The target is small ribosomal subunit protein bS16 from Stenotrophomonas maltophilia.

Target sequence: MVKIRLTRGGAKKRPFYHIIVTDVRSARDGRNIERVGFYNPVAQGGEKRIELDLARVDHWVKNGAQPTEKVRNLIKEATKSQAAAA

Starting nanobody, numbered sequentially along its chain: QVQLVESGGALVQPGGSLRLSCAASGFDGDLYIHRWYRQAPGKEREWVAGIFESGYFISYEDSVEGRFTISRDDARNTVYLQMNSLKPEDTAVYYCAADAYLPYGGAYYYWGQGTQVTVSS

Predicted starting complex, target first:
Amino acid sequence: MVKIRLTRGGAKKRPFYHIIVTDVRSARDGRNIERVGFYNPVAQGGEKRIELDLARVDHWVKNGAQPTEKVRNLIKEATKSQAAAA
Amino acid sequence: QVQLVESGGALVQPGGSLRLSCAASGFDGDLYIHRWYRQAPGKEREWVAGIFESGYFISYEDSVEGRFTISRDDARNTVYLQMNSLKPEDTAVYYCAADAYLPYGGAYYYWGQGTQVTVSS
């Protein structure tokens, strides 16, 4: 079973999350299949709050990967925030 | 070359329904995410809904969720926006957009010319 989930980076008081594709059969969690983006909940100034490779996300979901609820919300945020004003 | 053509915009009364269509042509097999945007006079263009090529991710702006439904017909390469329970504040030009993601990274963004929806007594 393949999931798309957050994994913590950064310091305890400065959370930063990688958005990763993992195989849950990997018991130790040390092996990510692919990193598809990041989420910085404390982003300030010109820092990006979220970046997702939406094409890779869609690829994995087509192949049975299941995003967690938090990741599904981040996908919505990324989809909404794509630059579009031409 | 990619082209997006919207259709289905019309004048309707409050509470009415419309279905917008976005016919797409010229895609080269890249992954595409389709979006609807709208722009009311004097306002900034706002995102309304999105659907991934796979169909697995569908999302809506909060003000339209429950009333609007985005869908796709892969055989016809067409994306739809079913709009129910229309309100005067839904009056806008509605634009179809698509993100094409390249194999080596990067993306191109395509826009249709828009279709007018007017909700008025």
């Amino acid at each position: 079973m393949v999931k798309i989930r957050l994994t913590r980076g950064g310091a305890k008081k400065r959370p930063f999350y990688h958005i990763i594709v993992t195989d849950v059969r990997s018991a130790r969690d040390g092996r990510n299949i692919e990193r598809v983006g990041f989420y910085n909940p404390v982003a300030q100034g010109g820092e990006k709050r979220i970046e997702l490779d939406l094409a890779r996300v869609d690829h994995w979901v087509k192949n049975g990967a299941q995003p967690t609820e938090k990741v599904r919300n981040l996908i919505k945020e990324a989809t909404k925030s794509q630059a579009a004003a031409a | 070359q990619v082209q997006l053509v919207e259709s289905g915009g019309a004048l309707v009364q409050p509470g009415g329904s419309l279905r917008l269509s976005c016919a797409a042509s010229g895609f080269d097999g890249d992954l595409y995410i389709h979006r609807w945007y709208r722009q009311a006079p004097g306002k900034e263009r706002e995102w309304v809904a999105g659907i991934f090529e796979s169909g697995y991710f569908i999302s809506y702006e909060d003000s339209v969720e429950g009333r609007f439904t985005i869908s796709r017909d892969d055989a016809r390469n067409t994306v739809y926006l079913q709009m129910n329970s229309l309100k005067p504040e839904d009056t806008a030009v509605y634009y179809c957009a698509a993100d094409a993601y390249l194999p080596y990274g990067g993306a191109y963004y395509y826009w249709g010319q828009g279709t007018q929806v007017t909700v008025s007594s």

Every structure and effect described here is computed, and none is measured.

## Mutant 1

Substituting Gly105 to His, Ala107 to Tyr and Tyr109 to Arg in CDR3 is predicted to strengthen binding greatly. The starting nanobody has no reliable placement, whereas Tyr107 now hydrogen-bonds to target Asp53, and Arg109 to the target backbone at Gln82, Ala83 and Ala85. Arginine plausibly suits the exposed carbonyls at this helix end, while His105 finds no steady partner. Their individual effects cannot be separated, and all three enter the template, the best design so far.

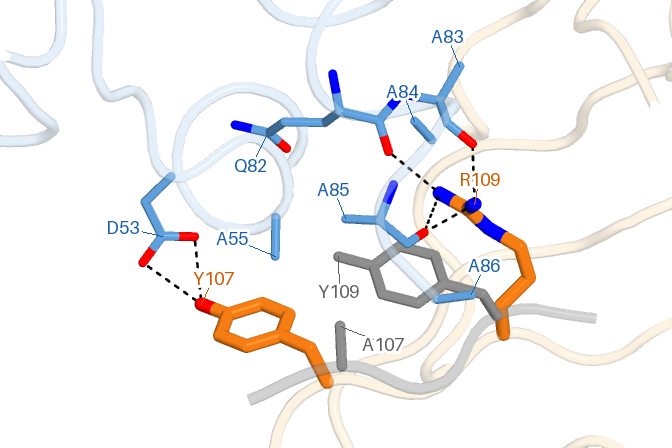
Tyr109 to Arg and Ala107 to Tyr (old side chains gray, new orange), with target Asp53 and Gln82 through Ala86 (blue). In every panel, a dashed line is a polar contact in that particular model; the text goes by what most predictions agree on, which may be fewer bonds.

## Mutant 2

Phe52 to Met, Glu53 to Ser and His105 to Asp leave the prediction essentially unchanged. In CDR2, Met52 retains packing against target Leu54, Val57 and Asp58 but trades Ile75 for Thr79, suggesting that a flexible hydrophobic chain can replace the ring. Ser53 only grazes the target, and Asp105 makes no lasting contact. The template is kept.

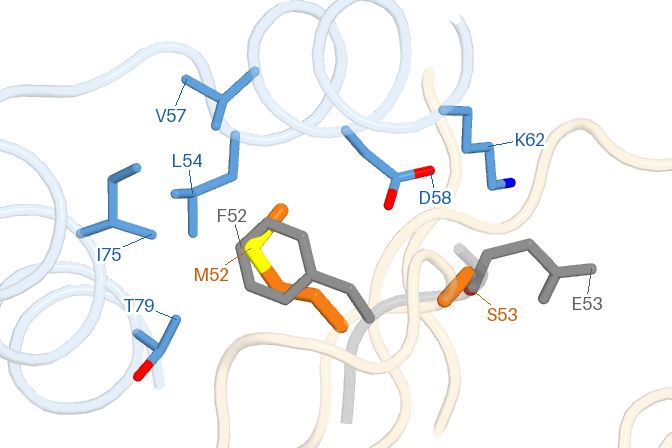
Phe52 to Met and Glu53 to Ser, with target Leu54, Val57, Asp58 and Lys62.

## Mutant 3

With Tyr32 to Lys, His34 to Thr and Glu53 to Ser, the design comes out far behind in the prediction. It can no longer be placed reliably. In the template, Tyr32 of CDR1 lies against target Leu54, Ala55 and Asp58, a partly nonpolar surface that may suit lysine poorly.

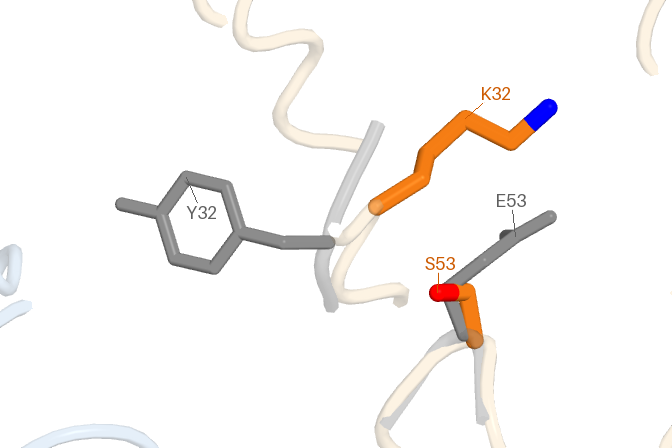
Tyr32 to Lys and Glu53 to Ser, with the old binder overlaid on the new pose and no target residue near enough to draw.

## Mutant 4

The predicted effect of Tyr32 to Phe, Glu53 to Ser and Phe57 to Gly is negative. Phe32 preserves the tyrosine's contacts, and Ser53 gains a backbone hydrogen bond to target Asp58. The likelier cost is Gly57, which gives up the ring's packing against target Pro67, Arg72 and Ile75, although binder Tyr56 takes over the last two.

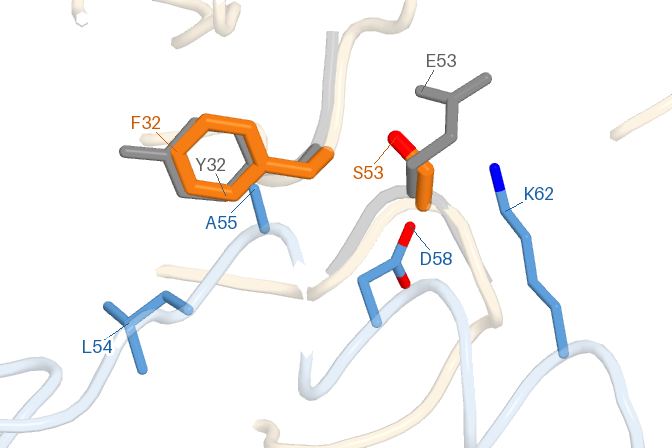
Tyr32 to Phe and Glu53 to Ser, with target Leu54, Ala55, Asp58 and Lys62.

## Mutant 5

Combining Phe52 to Tyr, Glu53 to Gln and Tyr107 to Arg is computed to be highly unfavorable. Tyr52 gains a hydrogen bond to target Thr79 but leaves Val57 and Ile75, perhaps because its hydroxyl fits that hydrophobic patch badly. Arg107 loses the hydrogen bond to target Asp53, while Gln53 still rests against target Lys62.

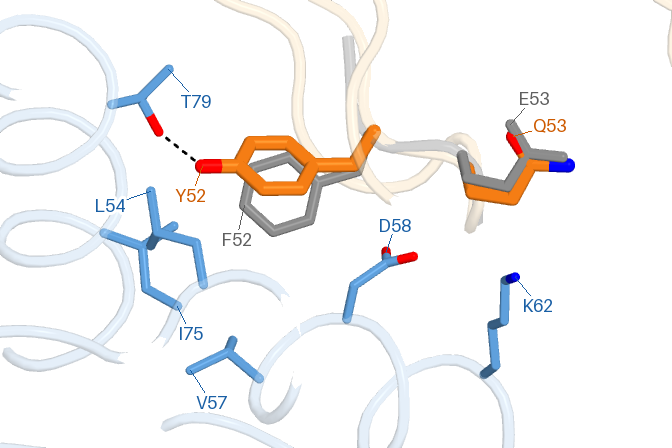
Phe52 to Tyr and Glu53 to Gln, with target Val57, Lys62, Ile75 and Thr79.

## Mutant 6

Phe52 to Tyr, Tyr56 to Leu and Phe57 to Tyr are predicted to weaken binding sharply. The original CDR2 rings cover target Leu54, Val57, Val61, Pro67 and Ile75, and no dependable pose survives their replacement. Adding two hydroxyls to this nonpolar surface may be responsible, as may losing a ring.

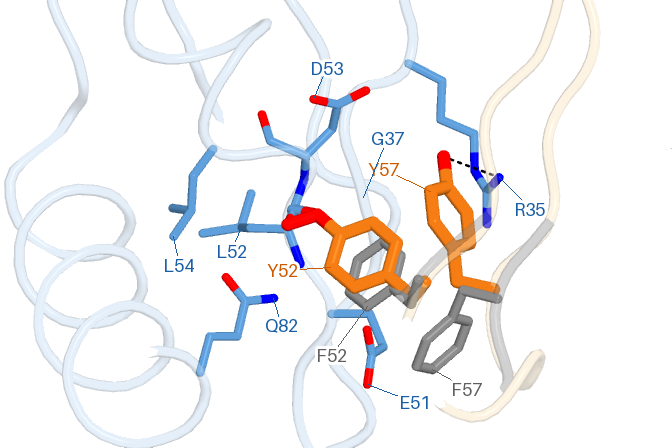
Phe52 to Tyr and Phe57 to Tyr, with the old binder overlaid on the new pose near target Glu51, Leu52, Asp53 and Leu54.

## Mutant 7

Asp30 to Ser, Ile33 to Val and Phe57 to Pro have a strongly negative predicted effect. The binding mode becomes uncertain. Asp30 had no steady partner, so the likelier causes are shortening Ile33, which touched target Leu54, and replacing the Phe57 ring with a small, backbone-constraining residue.

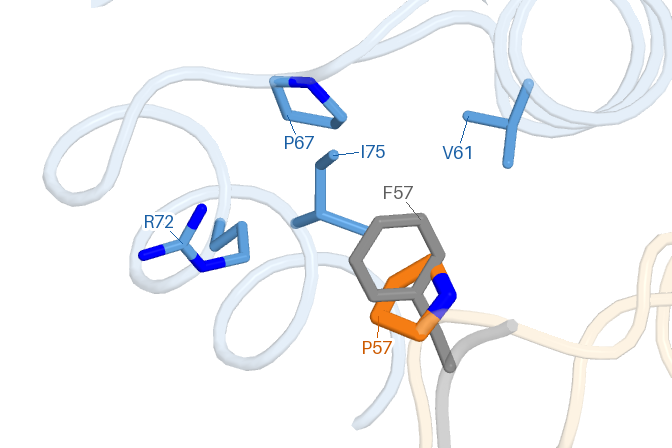
Phe57 to Pro, with target Val61, Pro67, Arg72 and Ile75.

## Mutant 8

The mutant carrying Glu53 to Ser, Phe57 to Pro and Tyr108 to Glu comes out behind in the prediction. Ser53 hydrogen-bonds to target Asp58 and Lys62, but Pro57 reaches only target Ile75 and Lys76, abandoning Pro67 and Arg72. That loss may outweigh the new bonds. Binder position 108 has no stable contact in either form.

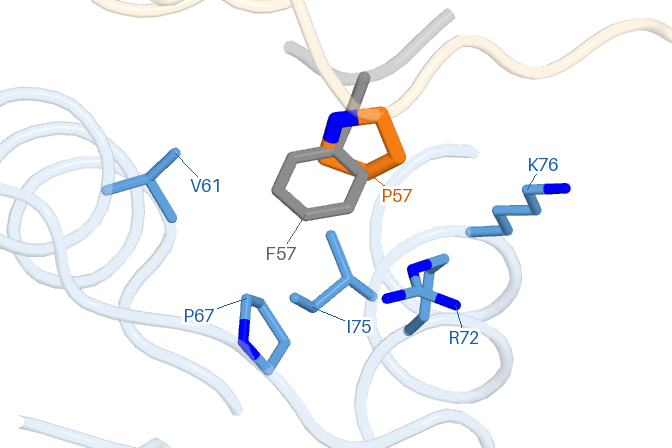
Phe57 to Pro, with target Pro67, Arg72, Ile75 and Lys76.

## Mutant 9

Arg35 to Glu, Phe52 to Val and Ser54 to Gln are computed to be very unfavorable. No reliable pose remains. In the template, Arg35 hydrogen-bonds to the backbone of target Thr79, Ser54 bonds to target Asp58, and Phe52 covers the hydrophobic patch. Reversing the charge, lengthening the serine or removing the ring could each disrupt the interface.

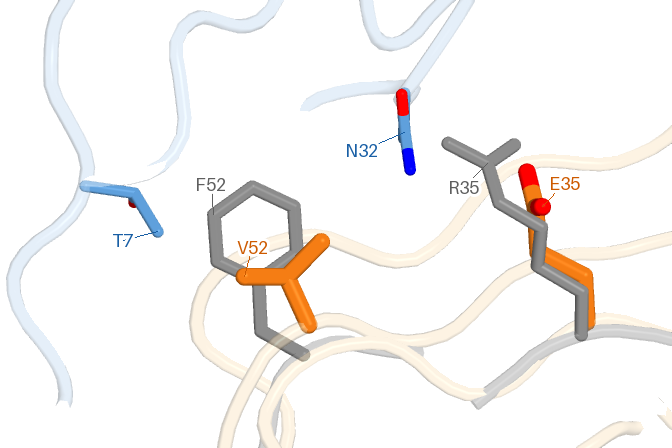
Phe52 to Val and Arg35 to Glu, with the old binder overlaid on the new pose near target Thr7 and Asn32.

## Mutant 10

Predicted binding weakens greatly with Tyr32 to Met, Ile33 to Val and Glu53 to Arg. The nanobody again lacks a settled position. Both altered CDR1 residues had packed against target Leu54, and Arg53 puts a positive charge where glutamate met target Lys62, so poorer packing and repulsion are both plausible.

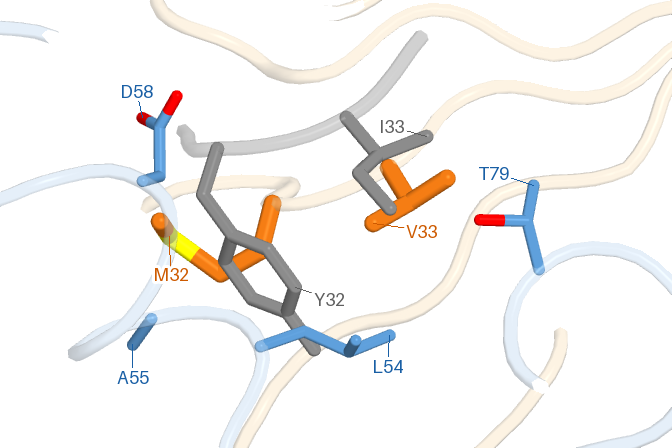
Tyr32 to Met and Ile33 to Val, with target Leu54, Ala55, Asp58 and Thr79.

## Mutant 11

Asp28 to Ile, Phe52 to Leu and Tyr104 to Arg come out slightly behind in the prediction. Leu52 keeps contact with target Asp58 but loses Leu54, Val57 and Ile75, suggesting that it is too short to span the patch. Binder positions 28 and 104 form no steady contacts before or after.

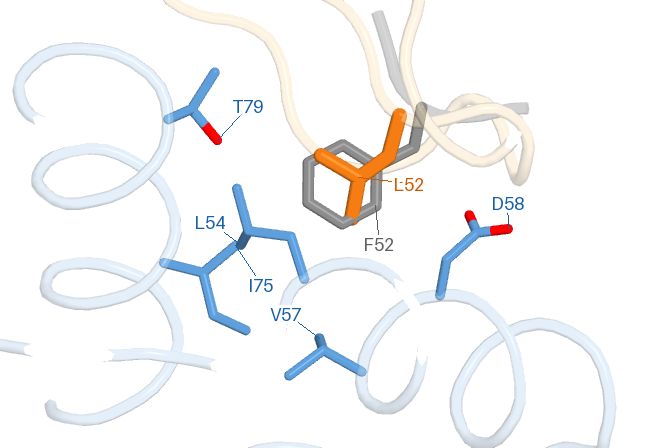
Phe52 to Leu, with target Leu54, Val57, Asp58 and Ile75.

## Mutant 12

For Tyr32 to Val, Glu53 to Arg and Ile58 to Glu, the predicted effect is negative. The smaller Val32 holds target Leu54 and Ala55 but no longer reaches Asp58. Arg53 sits close to target Lys62, where like charges probably repel, and Glu58 merely brushes target Lys76.

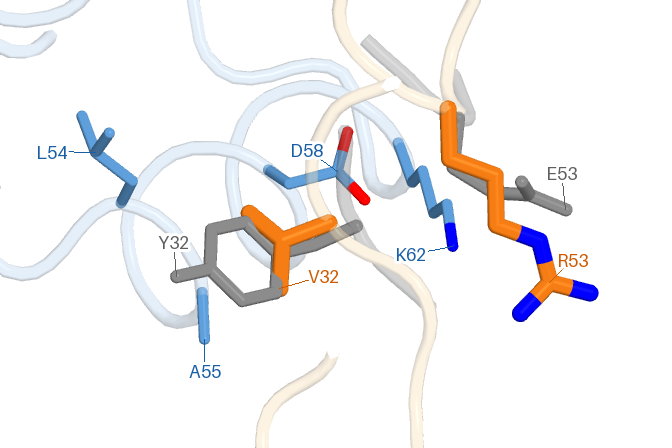
Tyr32 to Val and Glu53 to Arg, with target Leu54, Ala55, Asp58 and Lys62.

## Mutant 13

Glu53 to Ser, Phe57 to Ile and Ile58 to Pro are computed to be favorable. Where glutamate only packed against target Lys62, Ser53 hydrogen-bonds to both Asp58 and Lys62. Ile57 keeps target Arg72 and Ile75 and exchanges Pro67 for Lys76, which binder Pro58 also grazes. Ser53 appeared in earlier neutral and losing mutants, so any benefit may depend on its neighbors, such as a bulky residue at 57. All three substitutions join the template.

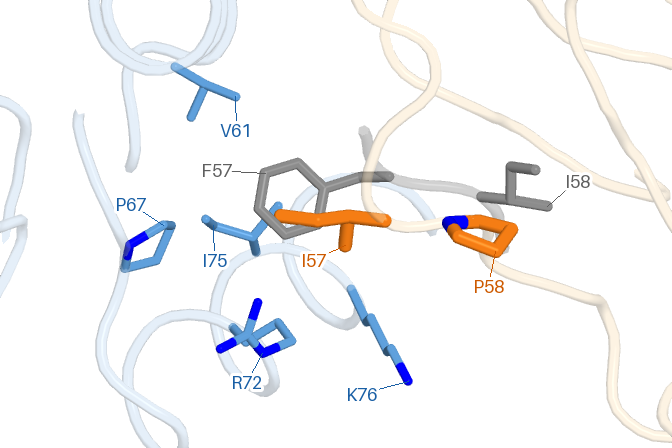
Phe57 to Ile and Ile58 to Pro, with target Pro67, Arg72, Ile75 and Lys76.

## Mutant 14

Against this template, Leu31 to Ile, His34 to Met and Ile57 to Pro are predicted to weaken binding. Pro57 loses the packing against target Arg72, Ile75 and Lys76, probably the main cost. Ile31 gives up only glancing contacts, and binder position 34 has no steady ones to lose.

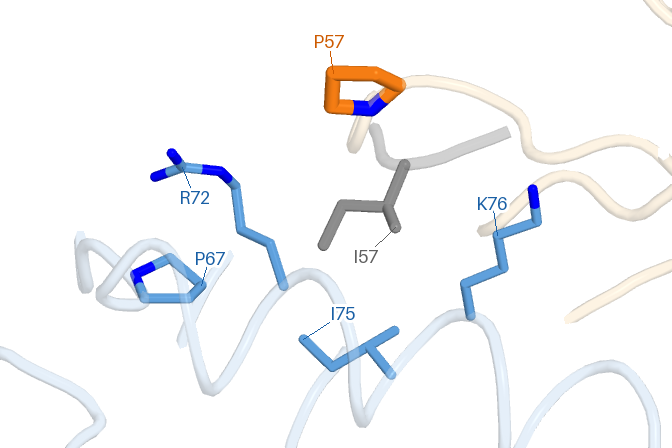
Ile57 to Pro, with target Pro67, Arg72, Ile75 and Lys76.

## Mutant 15

Asp28 to Thr, Leu102 to Ile and Tyr104 to Arg come out slightly ahead in the prediction. None of these positions steadily touches the target before or after. Binder Tyr56 gains packing against target Ile75, but the contacts offer no direct explanation. The three substitutions are carried forward.

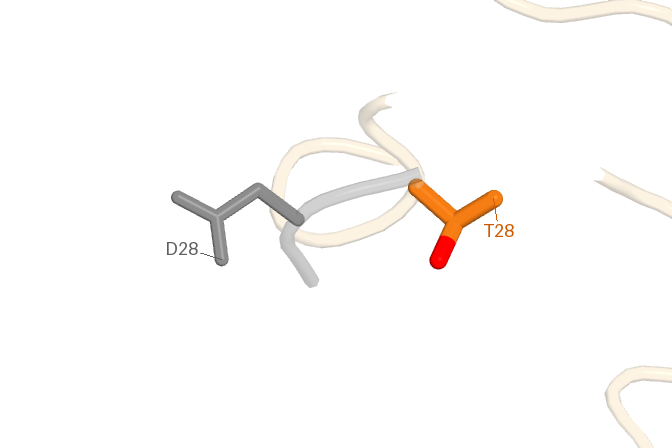
Asp28 to Thr, with no target residue near enough to draw.

## Mutant 16

The predicted effect of His34 to Ile, Tyr101 to Pro and Gly106 to Asp is about neutral. Pro101 settles against target Ala55, which tyrosine only skimmed, while Ile34 and Asp106 have no steady partners. Binder His105 replaces Tyr107 in bonding to target Asp53, and new hydrogen bonds to target Gln82 bring no evident net gain. The template stands.

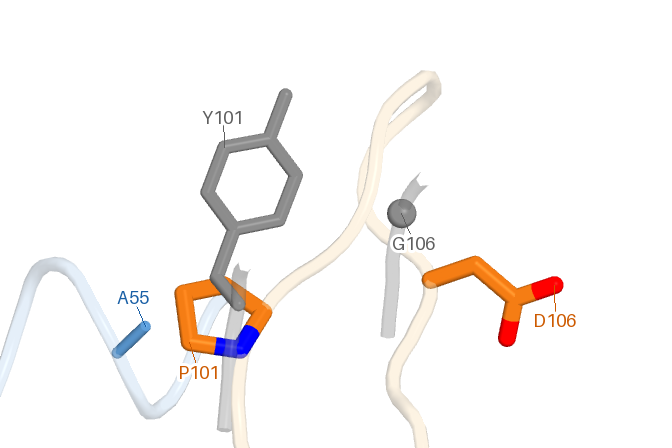
Tyr101 to Pro and Gly106 to Asp, with target Ala55.

## The final design

The best design is mutant 15, which also carries the substitutions of mutants 1 and 13. It comes out far ahead of the starting nanobody in the prediction, with a confidently modelled interface.

Final sequence: QVQLVESGGALVQPGGSLRLSCAASGFTGDLYIHRWYRQAPGKEREWVAGIFSSGYIPSYEDSVEGRFTISRDDARNTVYLQMNSLKPEDTAVYYCAADAYIPRHGYYRYWGQGTQVTVSS

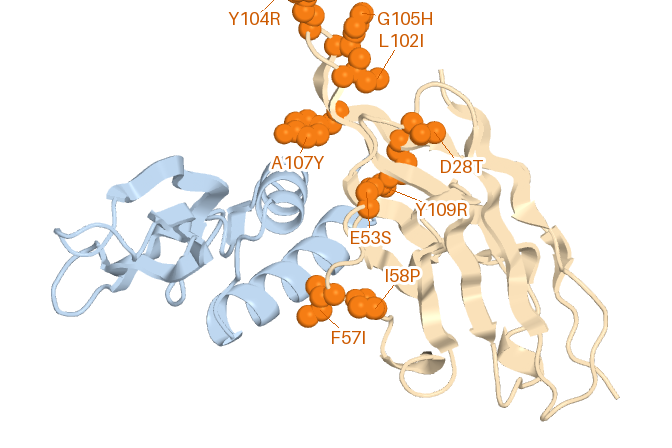
The final complex, with the target pale blue, the binder pale orange and side chains that differ from the start as orange spheres.

The predictions favor hydrophobic coverage of the target's two helices around Leu54, Val57 and Ile75. On the binder, this means phenylalanine or perhaps methionine at 52, a bulky nonpolar residue such as isoleucine at 57, isoleucine at 33, and aromatic rings at 32 and 56.

They also favor polar contacts around this core. Small serines at binder positions 53 and 54 bond to target Asp58, and Tyr107 to target Asp53. Binder Arg35, Tyr37 and Arg109 bond to the target's C-terminal backbone, and framework Asp62 forms a salt bridge with target Lys80.

Because the substitutions come in groups, these preferences remain inferences. Within that limit, the predictions favor binders that keep Arg35 and Ser54 and avoid tyrosine or shorter aliphatic residues at 52, glycine or proline at 57, nonaromatic residues at 32, and a positive charge at 53 beside target Lys62.